The target was 8-oxo-dGTP diphosphatase from an unclassified member of the Elusimicrobiota.

Target sequence: MRQVALAIIRKKGKYLVEKYKDDISGIYFYKFMGGGIEEGETPQKALEREIREELKSEITSISEPQICEDEFTYLGIKREIKAFLMEAEFKNEDDYDFSQKLVYSPEGKFLSIAMWKSIEEIKAEGLQLYPRSVADKLK

Starting nanobody, numbered sequentially along the chain: EVQLVESGGGQVETGGSLRLSCQASGSTDEISGTAWFRQRPGKEREFVATIYVVGDKTTYGSSVKGRFTISRDNAKSTVYLQMNSLKPEDTAVYYCYAYDLYNRSWGQGTQVTVSS

The predicted pose of the binder on its target:
């Protein structure tokens, strides 16, 4: 089971989330920012590395992980993950700029759209935020 | 996890051709796409081409469009970069990159040198 570190970063009732499209099902969905935990890496170190890579930003006040397992299908292939979710804050207040569209990783060609969404906004779109079990607990 | 091994680099004269290969191993069914990046001397790493698993959709960097072709052989878990009409400015280390929702993998790179 693949282990991932995910960030719960919030400001003014909104969460920093990433929007994706499954090009086989045609369905859009949201997920928290983050990525795979490398061998020998703590969840906290993985999260710091992923946020630097994805957003060119530093985080602080990283919580203990909330662990959950999630199962989903993406591009026709079933995925199973063990997610380590950690609340975190940006170290630099300027990184909370709501007016800018965050560009996902300079190494990637795909423009990953990171944005600030409330849980209510996501539900109004009829879309799912992953991991589902944690998203259901958020207000 | 996915491991990537590049091959096919070398020296070639201006106007020549080379074909790079990127062979994937490990969890290869969990790859959404594969890309080539390059790092020219004194420059930052830059996008060259990508092939996406759905429909084998391809996208190219403007400096290589029309000269380079990315392709995939799924049976061999291999992605190719056919480089034609090579120029001295194409001299770089070429890196293979595989991506999925949560996972990214880089190859070690292969040197391409285009002489005048």
């Amino acid at each position: 089971m693949r282990q991932v570190a995910l960030a719960i970063i919030r400001k003014k009732g909104k969460y920093l989330v990433e929007k994706y499209k499954d090009d086989i099902s045609g369905i859009y969905f949201y997920k928290f920012m983050g990525g795979g935990i490398e061998e020998g890496e703590t969840p906290q170190k993985a999260l710091e590395r992923e946020i630097r890579e994805e957003l060119k930003s530093e985080i602080t006040s990283i919580s203990e992980p909330q662990i959950c397992e999630d199962e989903f299908t993406y591009l026709g292939i079933k995925r199973e993950i063990k997610a380590f979710l950690m609340e975190a804050e940006f170290k630099n207040e300027d990184d909370y700029d709501f007016s800018q569209k965050l560009v996902y990783s300079p190494e990637g060609k795909f423009l990953s759209i990171a944005m600030w969404k409330s849980i209510e906004e996501i539900k109004a779109e009829g879309l799912q935020l992953y991991p589902r079990s944690v998203a259901d607990k958020l207000k | 996890e996915v491991q990537l091994v590049e091959s096919g680099g070398g020296q070639v004269e201006t106007g020549g051709s080379l074909r790079l290969s990127c062979q994937a191993s490990g969890s290869t069914d969990e790859i959404s796409g594969t890309a080539w990046f390059r790092q020219r001397p004194g420059k930052e790493r830059e996008f060259v081409a990508t092939i996406y698993v759905v429909g084998d959709k391809t996208t190219y960097g403007s400096s290589v469009k029309g000269r380079f072709t990315i392709s995939r052989d799924n049976a061999k878990s291999t992605v190719y970069l056919q480089m034609n009409s090579l120029k001295p400015e194409d001299t770089a280390v070429y890196y293979c990159y595989a991506y999925d929702l949560y996972n990214r993998s880089w190859g070690q790179g292969t040197q391409v040198t285009v002489s005048s």

Every structure and outcome here came from computational prediction, and none was measured in a laboratory.

The first design, p.Asn103Tyr in the binder's CDR3, left predicted binding essentially unchanged. Asparagine had both hydrogen-bonded to the target's Arg2 and rested against it, whereas tyrosine kept only the packing. The larger ring may have made up for the missing bond. The starting sequence remained the incumbent.

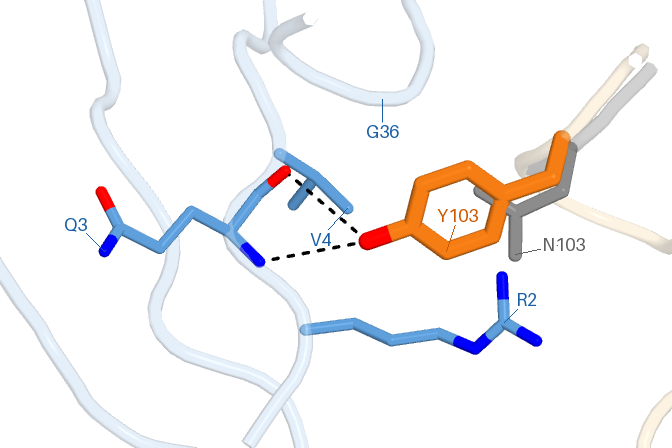
The p.Asn103Tyr substitution beside target Arg2, Gln3, Val4 and Gly36, with the old side chain gray, the new one orange and target residues blue, as in all close-ups. Each close-up shows one of several predicted models, with close polar atoms joined by dashes; the description keeps to bonds found in a majority of the models.

With p.Ser32Trp in CDR1, the design scored far below the incumbent. Serine had only grazed the target's Tyr74 and Leu75, and with tryptophan the binder could not be placed reliably. There was probably too little room for so large a ring.

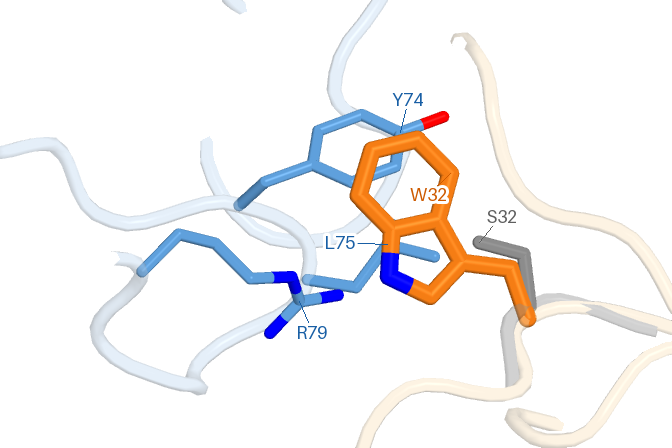
The p.Ser32Trp variant laid onto the earlier pose, with target Tyr74, Leu75 and Arg79.

At the same position, p.Ser32Gly made predicted binding stronger and became the incumbent. Glycine itself only brushed target Leu75, Ile77 and Arg79, but the pose shifted. Binder Asp29 gained a backbone hydrogen bond to Arg79, Phe37 moved from target Glu107 to Lys109, and Arg45 settled against Glu107. Binder Glu30 and Val54 stopped packing on target Arg79 and Asp23, respectively. Removing the side chain may have let the binder seat itself better.

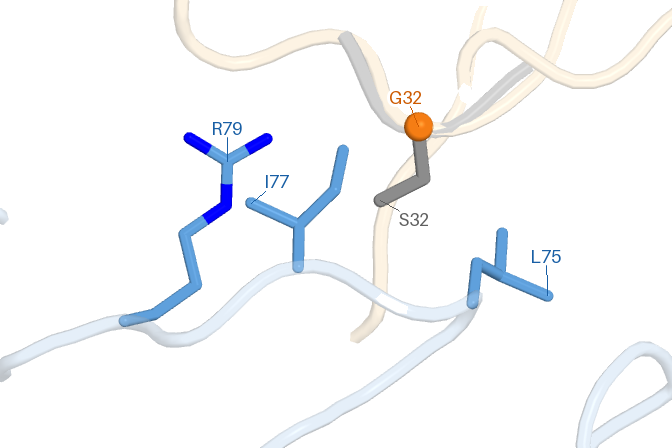
The p.Ser32Gly substitution, with the old binder laid onto the new pose, near target Leu75, Ile77 and Arg79.

Predicted binding was greatly reduced by p.Tyr102Gly in CDR3. The tyrosine had nestled among the target's strand residues Val4, Leu6, Lys31, Phe72 and Ile81, while its backbone hydrogen-bonded to that of Gly36. Glycine yielded no dependable pose, suggesting that the ring anchored the loop in this largely nonpolar site.

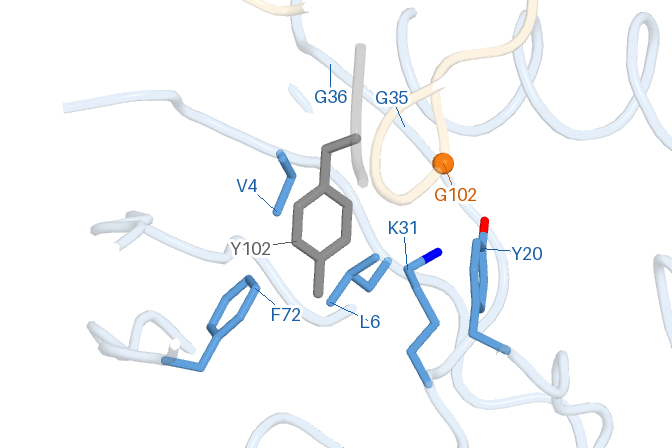
The p.Tyr102Gly substitution among target Val4, Leu6, Lys31, Gly36 and Phe72.

The substitution p.Tyr97Pro, at the base of CDR3, was expected to hurt badly. Tyrosine had lain against the target's Lys109, and with proline the placement of the binder became uncertain. Proline lacks an amide hydrogen and restricts the backbone, so it may have distorted the foot of the loop.

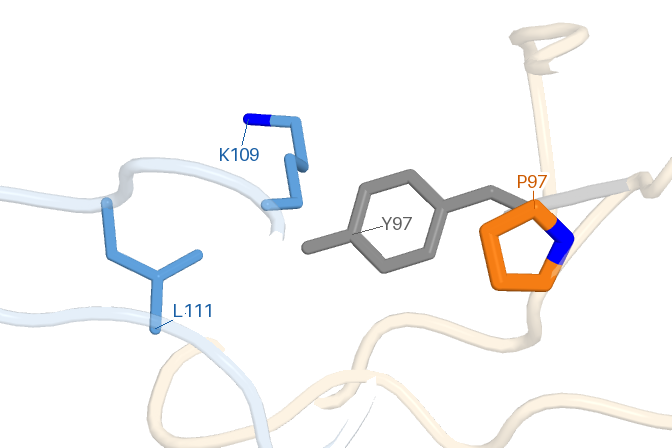
The p.Tyr97Pro variant laid onto the earlier pose, with target Lys109 and Leu111.

Combining p.Ile31Leu in CDR1 with p.Tyr97Asp gave weaker predicted binding. Leucine, like isoleucine, only skimmed target Ile77 and Arg79. Aspartate hardly reached target Lys109, despite their opposite charges, and binder Tyr99 packed there instead. The binder also lost Asp29's backbone bond to Arg79, Val54's packing on Ile77 and Arg104's salt bridge to Glu50. The blame could not be assigned to either substitution alone.

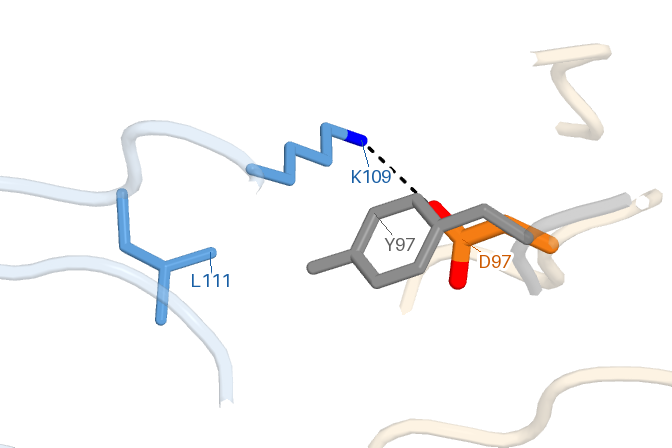
The p.Tyr97Asp substitution near target Lys109 and Leu111.

A design pairing p.Gly33Ala in CDR1 with p.Asn103Tyr scored above the incumbent and replaced it. Alanine, like glycine, made only slight contact with target Leu75, and Tyr103 again kept the packing on target Arg2 without the hydrogen bond. These contacts did not explain the gain. The tyrosine had been neutral in the starting sequence, but alanine was never tried alone, so the credit belonged to the pair.

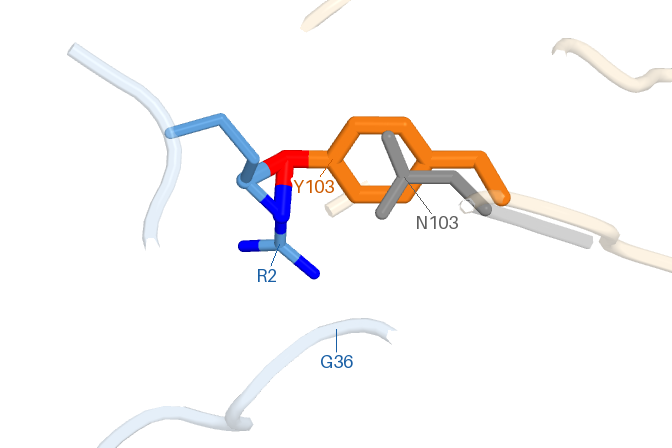
The p.Asn103Tyr substitution beside target Arg2 and Gly36.

Predicted binding became far weaker with p.Leu101Gly in CDR3. Leucine had fitted against the target's Tyr20, Phe29, Lys31, Phe72 and Tyr74, and without it no convincing complex emerged. This aromatic-rich patch suits a hydrophobic side chain, and glycine presumably left it unfilled.

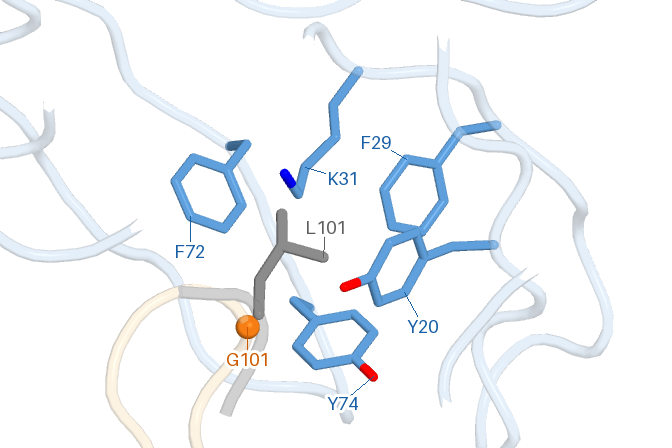
The p.Leu101Gly substitution amid target Tyr20, Phe29, Lys31, Phe72 and Tyr74.

The CDR3 substitution p.Asp100Asn reduced predicted binding. Aspartate had formed a salt bridge with target Arg79, whereas asparagine made only glancing contact with it and with Tyr74, Leu75 and Ile77. Binder Val54 also came off Ile77. Because the two side chains are nearly the same size, the lost charge was the likely cause.

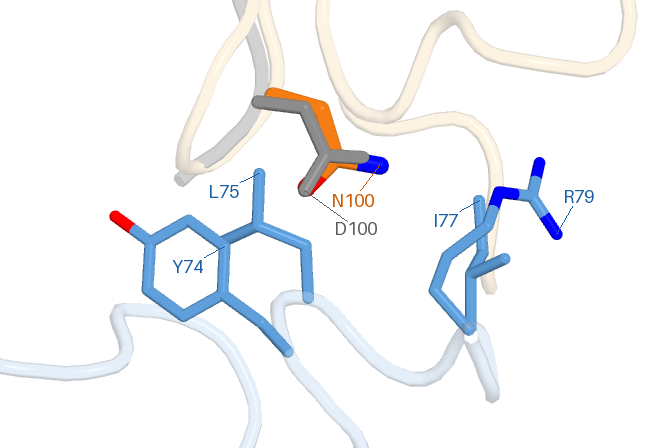
The p.Asp100Asn substitution near target Tyr74, Leu75, Ile77 and Arg79.

With p.Asp100Phe, the design scored far below the incumbent. The ring packed against target Phe72, Tyr74, Leu75, Ile77 and Arg79, and binder Tyr102 and Tyr103 gained contacts too. However, the salt bridge was gone, as was binder Glu30's backbone hydrogen bond to Arg79. Added packing apparently could not replace polar partners for that arginine.

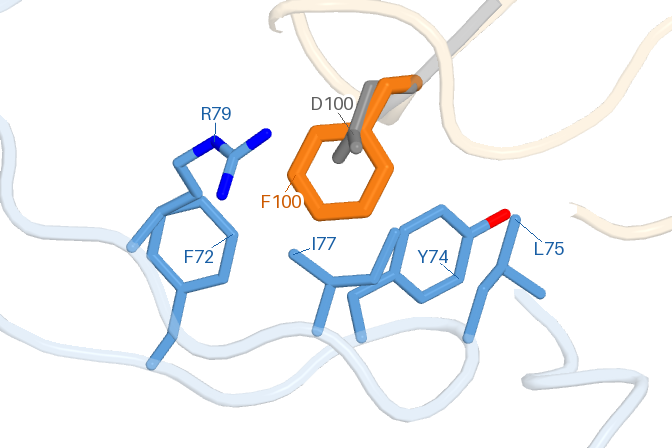
The p.Asp100Phe substitution among target Phe72, Tyr74, Leu75, Ile77 and Arg79.

Next, p.Tyr102Asp was expected to hurt severely. Aspartate kept the backbone bond to target Gly36 and contact with Val4, and it added a salt bridge to Lys31, while binder Asp100 and Leu101 gained contacts with target Arg2. Packing on target Phe72 and Ile81 disappeared, though. Together with the glycine result, this suggested that the site needed a large ring more than a charge.

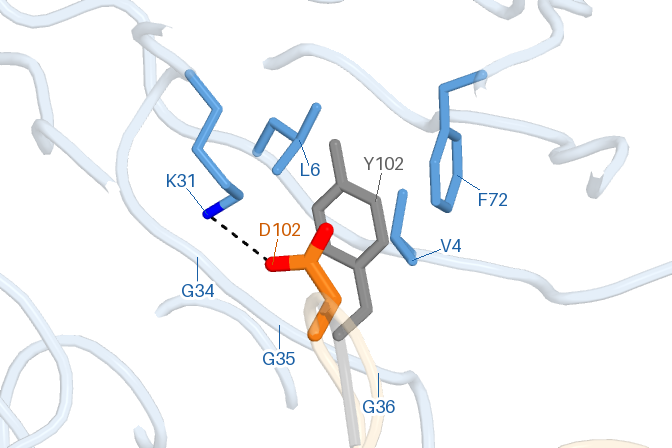
The p.Tyr102Asp substitution among target Val4, Lys31, Gly35, Gly36 and Phe72.

Predicted binding was improved by p.Tyr97Asn, which was carried forward. Where tyrosine had leaned on target Lys109, asparagine hydrogen-bonded to it, a contact that aspartate had not made in the earlier paired design. That bond plausibly accounted for the gain, which came despite the loss of binder Arg104's salt bridge to target Glu50.

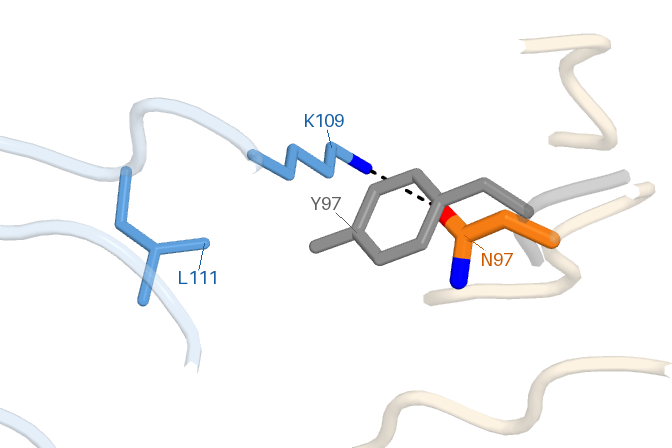
The p.Tyr97Asn substitution beside target Lys109 and Leu111.

Together, p.Glu30Gln in CDR1 and p.Arg104Val in CDR3 scored below the incumbent. Glutamine retained the backbone bond to target Arg79 but lost the salt bridge to Arg2. Valine had no lasting contact, whereas arginine had rested on target Leu111. Binder Asn97 also lost its bond to Lys109, and extra packing by binder Tyr99 and Tyr102 did not compensate. Either substitution, or both, could have been responsible.

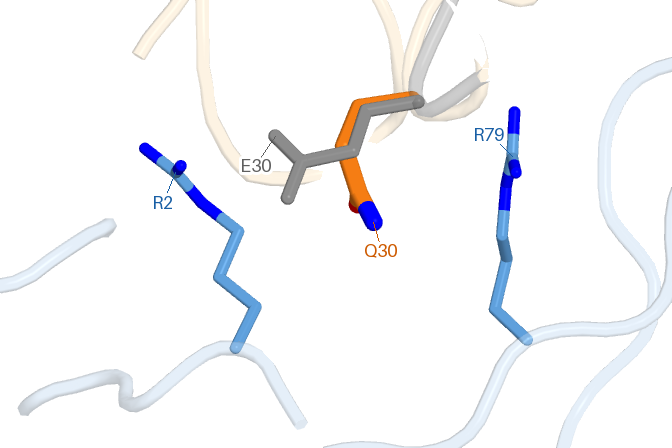
The p.Glu30Gln substitution near target Arg2 and Arg79.

The substitution p.Glu30Asp made no appreciable difference to predicted binding, and the incumbent stayed. The shorter acid preserved the salt bridge to target Arg2 and the backbone bond to Arg79, adding packing and a backbone bond to Arg2. Binder Tyr103 also reached target Gln3 and Gly36. Either acid seemed to serve, and the extra contacts brought no evident benefit.

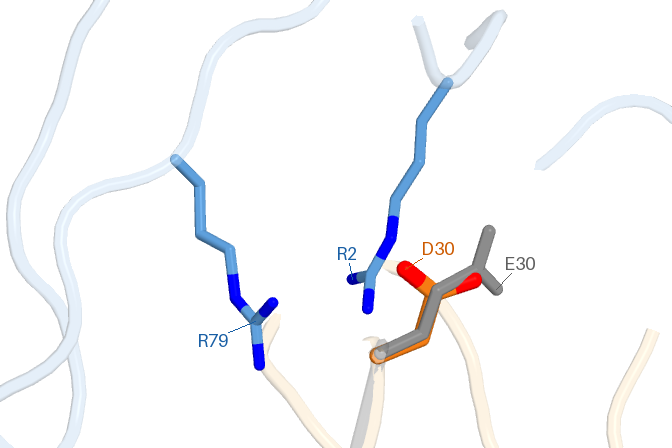
The p.Glu30Asp substitution near target Arg2 and Arg79.

In CDR2, p.Tyr52Gly left predicted binding much weaker. Tyrosine had hydrogen-bonded to target Asp23 and packed against Asp23, Ile24 and Leu75, while glycine merely brushed Ile77. The pose shifted, creating contacts for binder Tyr95, Tyr99 and Tyr102 but breaking the Asp29 bond to target Arg79 and the Glu30 bridge to target Arg2. The tyrosine probably braced the binder against these target loops.

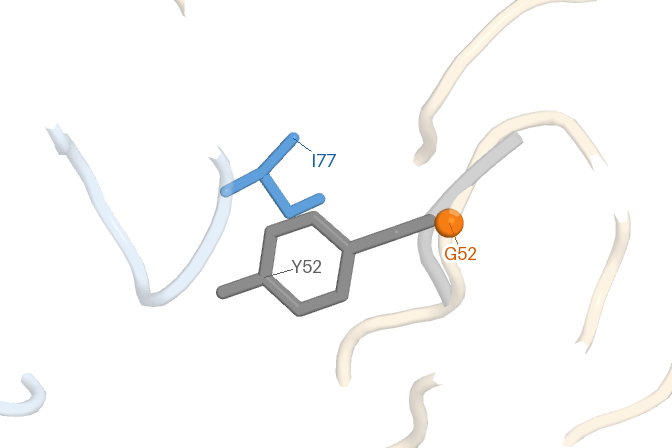
The p.Tyr52Gly substitution, with the old binder laid onto the new pose, near target Ile77.

The CDR1 substitution p.Asp29Leu scored far below the incumbent. Aspartate had made a backbone hydrogen bond with target Arg79, but leucine held no stable contact, and binder Tyr99 newly packed on target Lys109. Since a backbone bond depends on how a loop sits, aspartate may have helped to shape CDR1, though the contacts alone did not establish this.

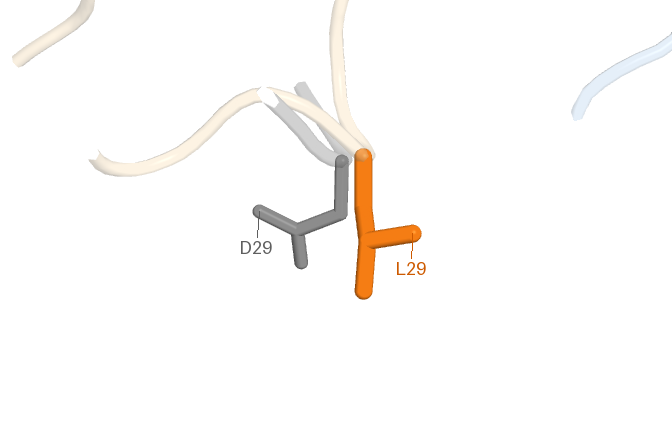
The p.Asp29Leu substitution, with no target residue close enough to be drawn.

The best design overall carried p.Ser32Gly, p.Gly33Ala, p.Tyr97Asn and p.Asn103Tyr. It scored far above the starting nanobody, and its interface was predicted with confidence.

Final sequence: EVQLVESGGGQVETGGSLRLSCQASGSTDEIGATAWFRQRPGKEREFVATIYVVGDKTTYGSSVKGRFTISRDNAKSTVYLQMNSLKPEDTAVYYCNAYDLYYRSWGQGTQVTVSS

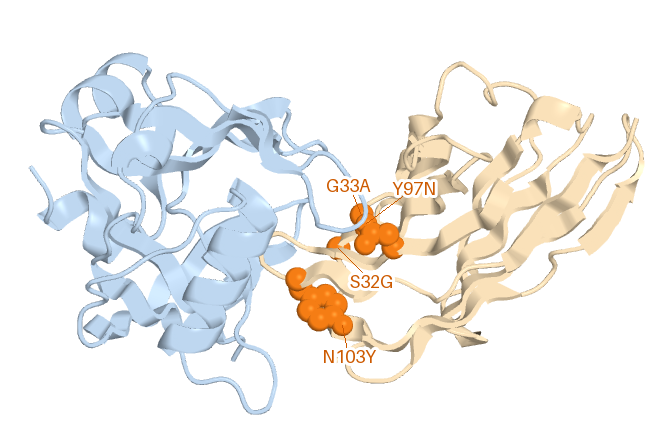
The final complex, with the target pale blue, the binder pale orange and side chains that differ from the start as orange spheres.

Against this target, the predictions favored a hydrophobic CDR3 anchor, with binder Leu101 on the aromatic patch of Tyr20, Phe29, Phe72 and Tyr74, and binder Tyr102 against Val4, Lys31, Phe72 and Ile81. In CDR2, they favored keeping Tyr52, which offered both a hydroxyl group and a ring to the target's Asp23 region.

Around those anchors, they favored polar partners for the target's basic residues: binder Asp100 and the Asp29 backbone bond for Arg79, either acid at position 30 for Arg2, and Asn97 for Lys109. Glycine was preferred at binder position 32, and alanine at 33 with tyrosine at 103 was favored as a pair.

The changes expected to hurt were shrinking the anchors, placing an acid at 102, removing the charge at 100, and introducing tryptophan at 32, proline at 97 or leucine at 29. New contacts elsewhere did not rescue predicted binding once an anchor or a pairing with Arg79 was lost.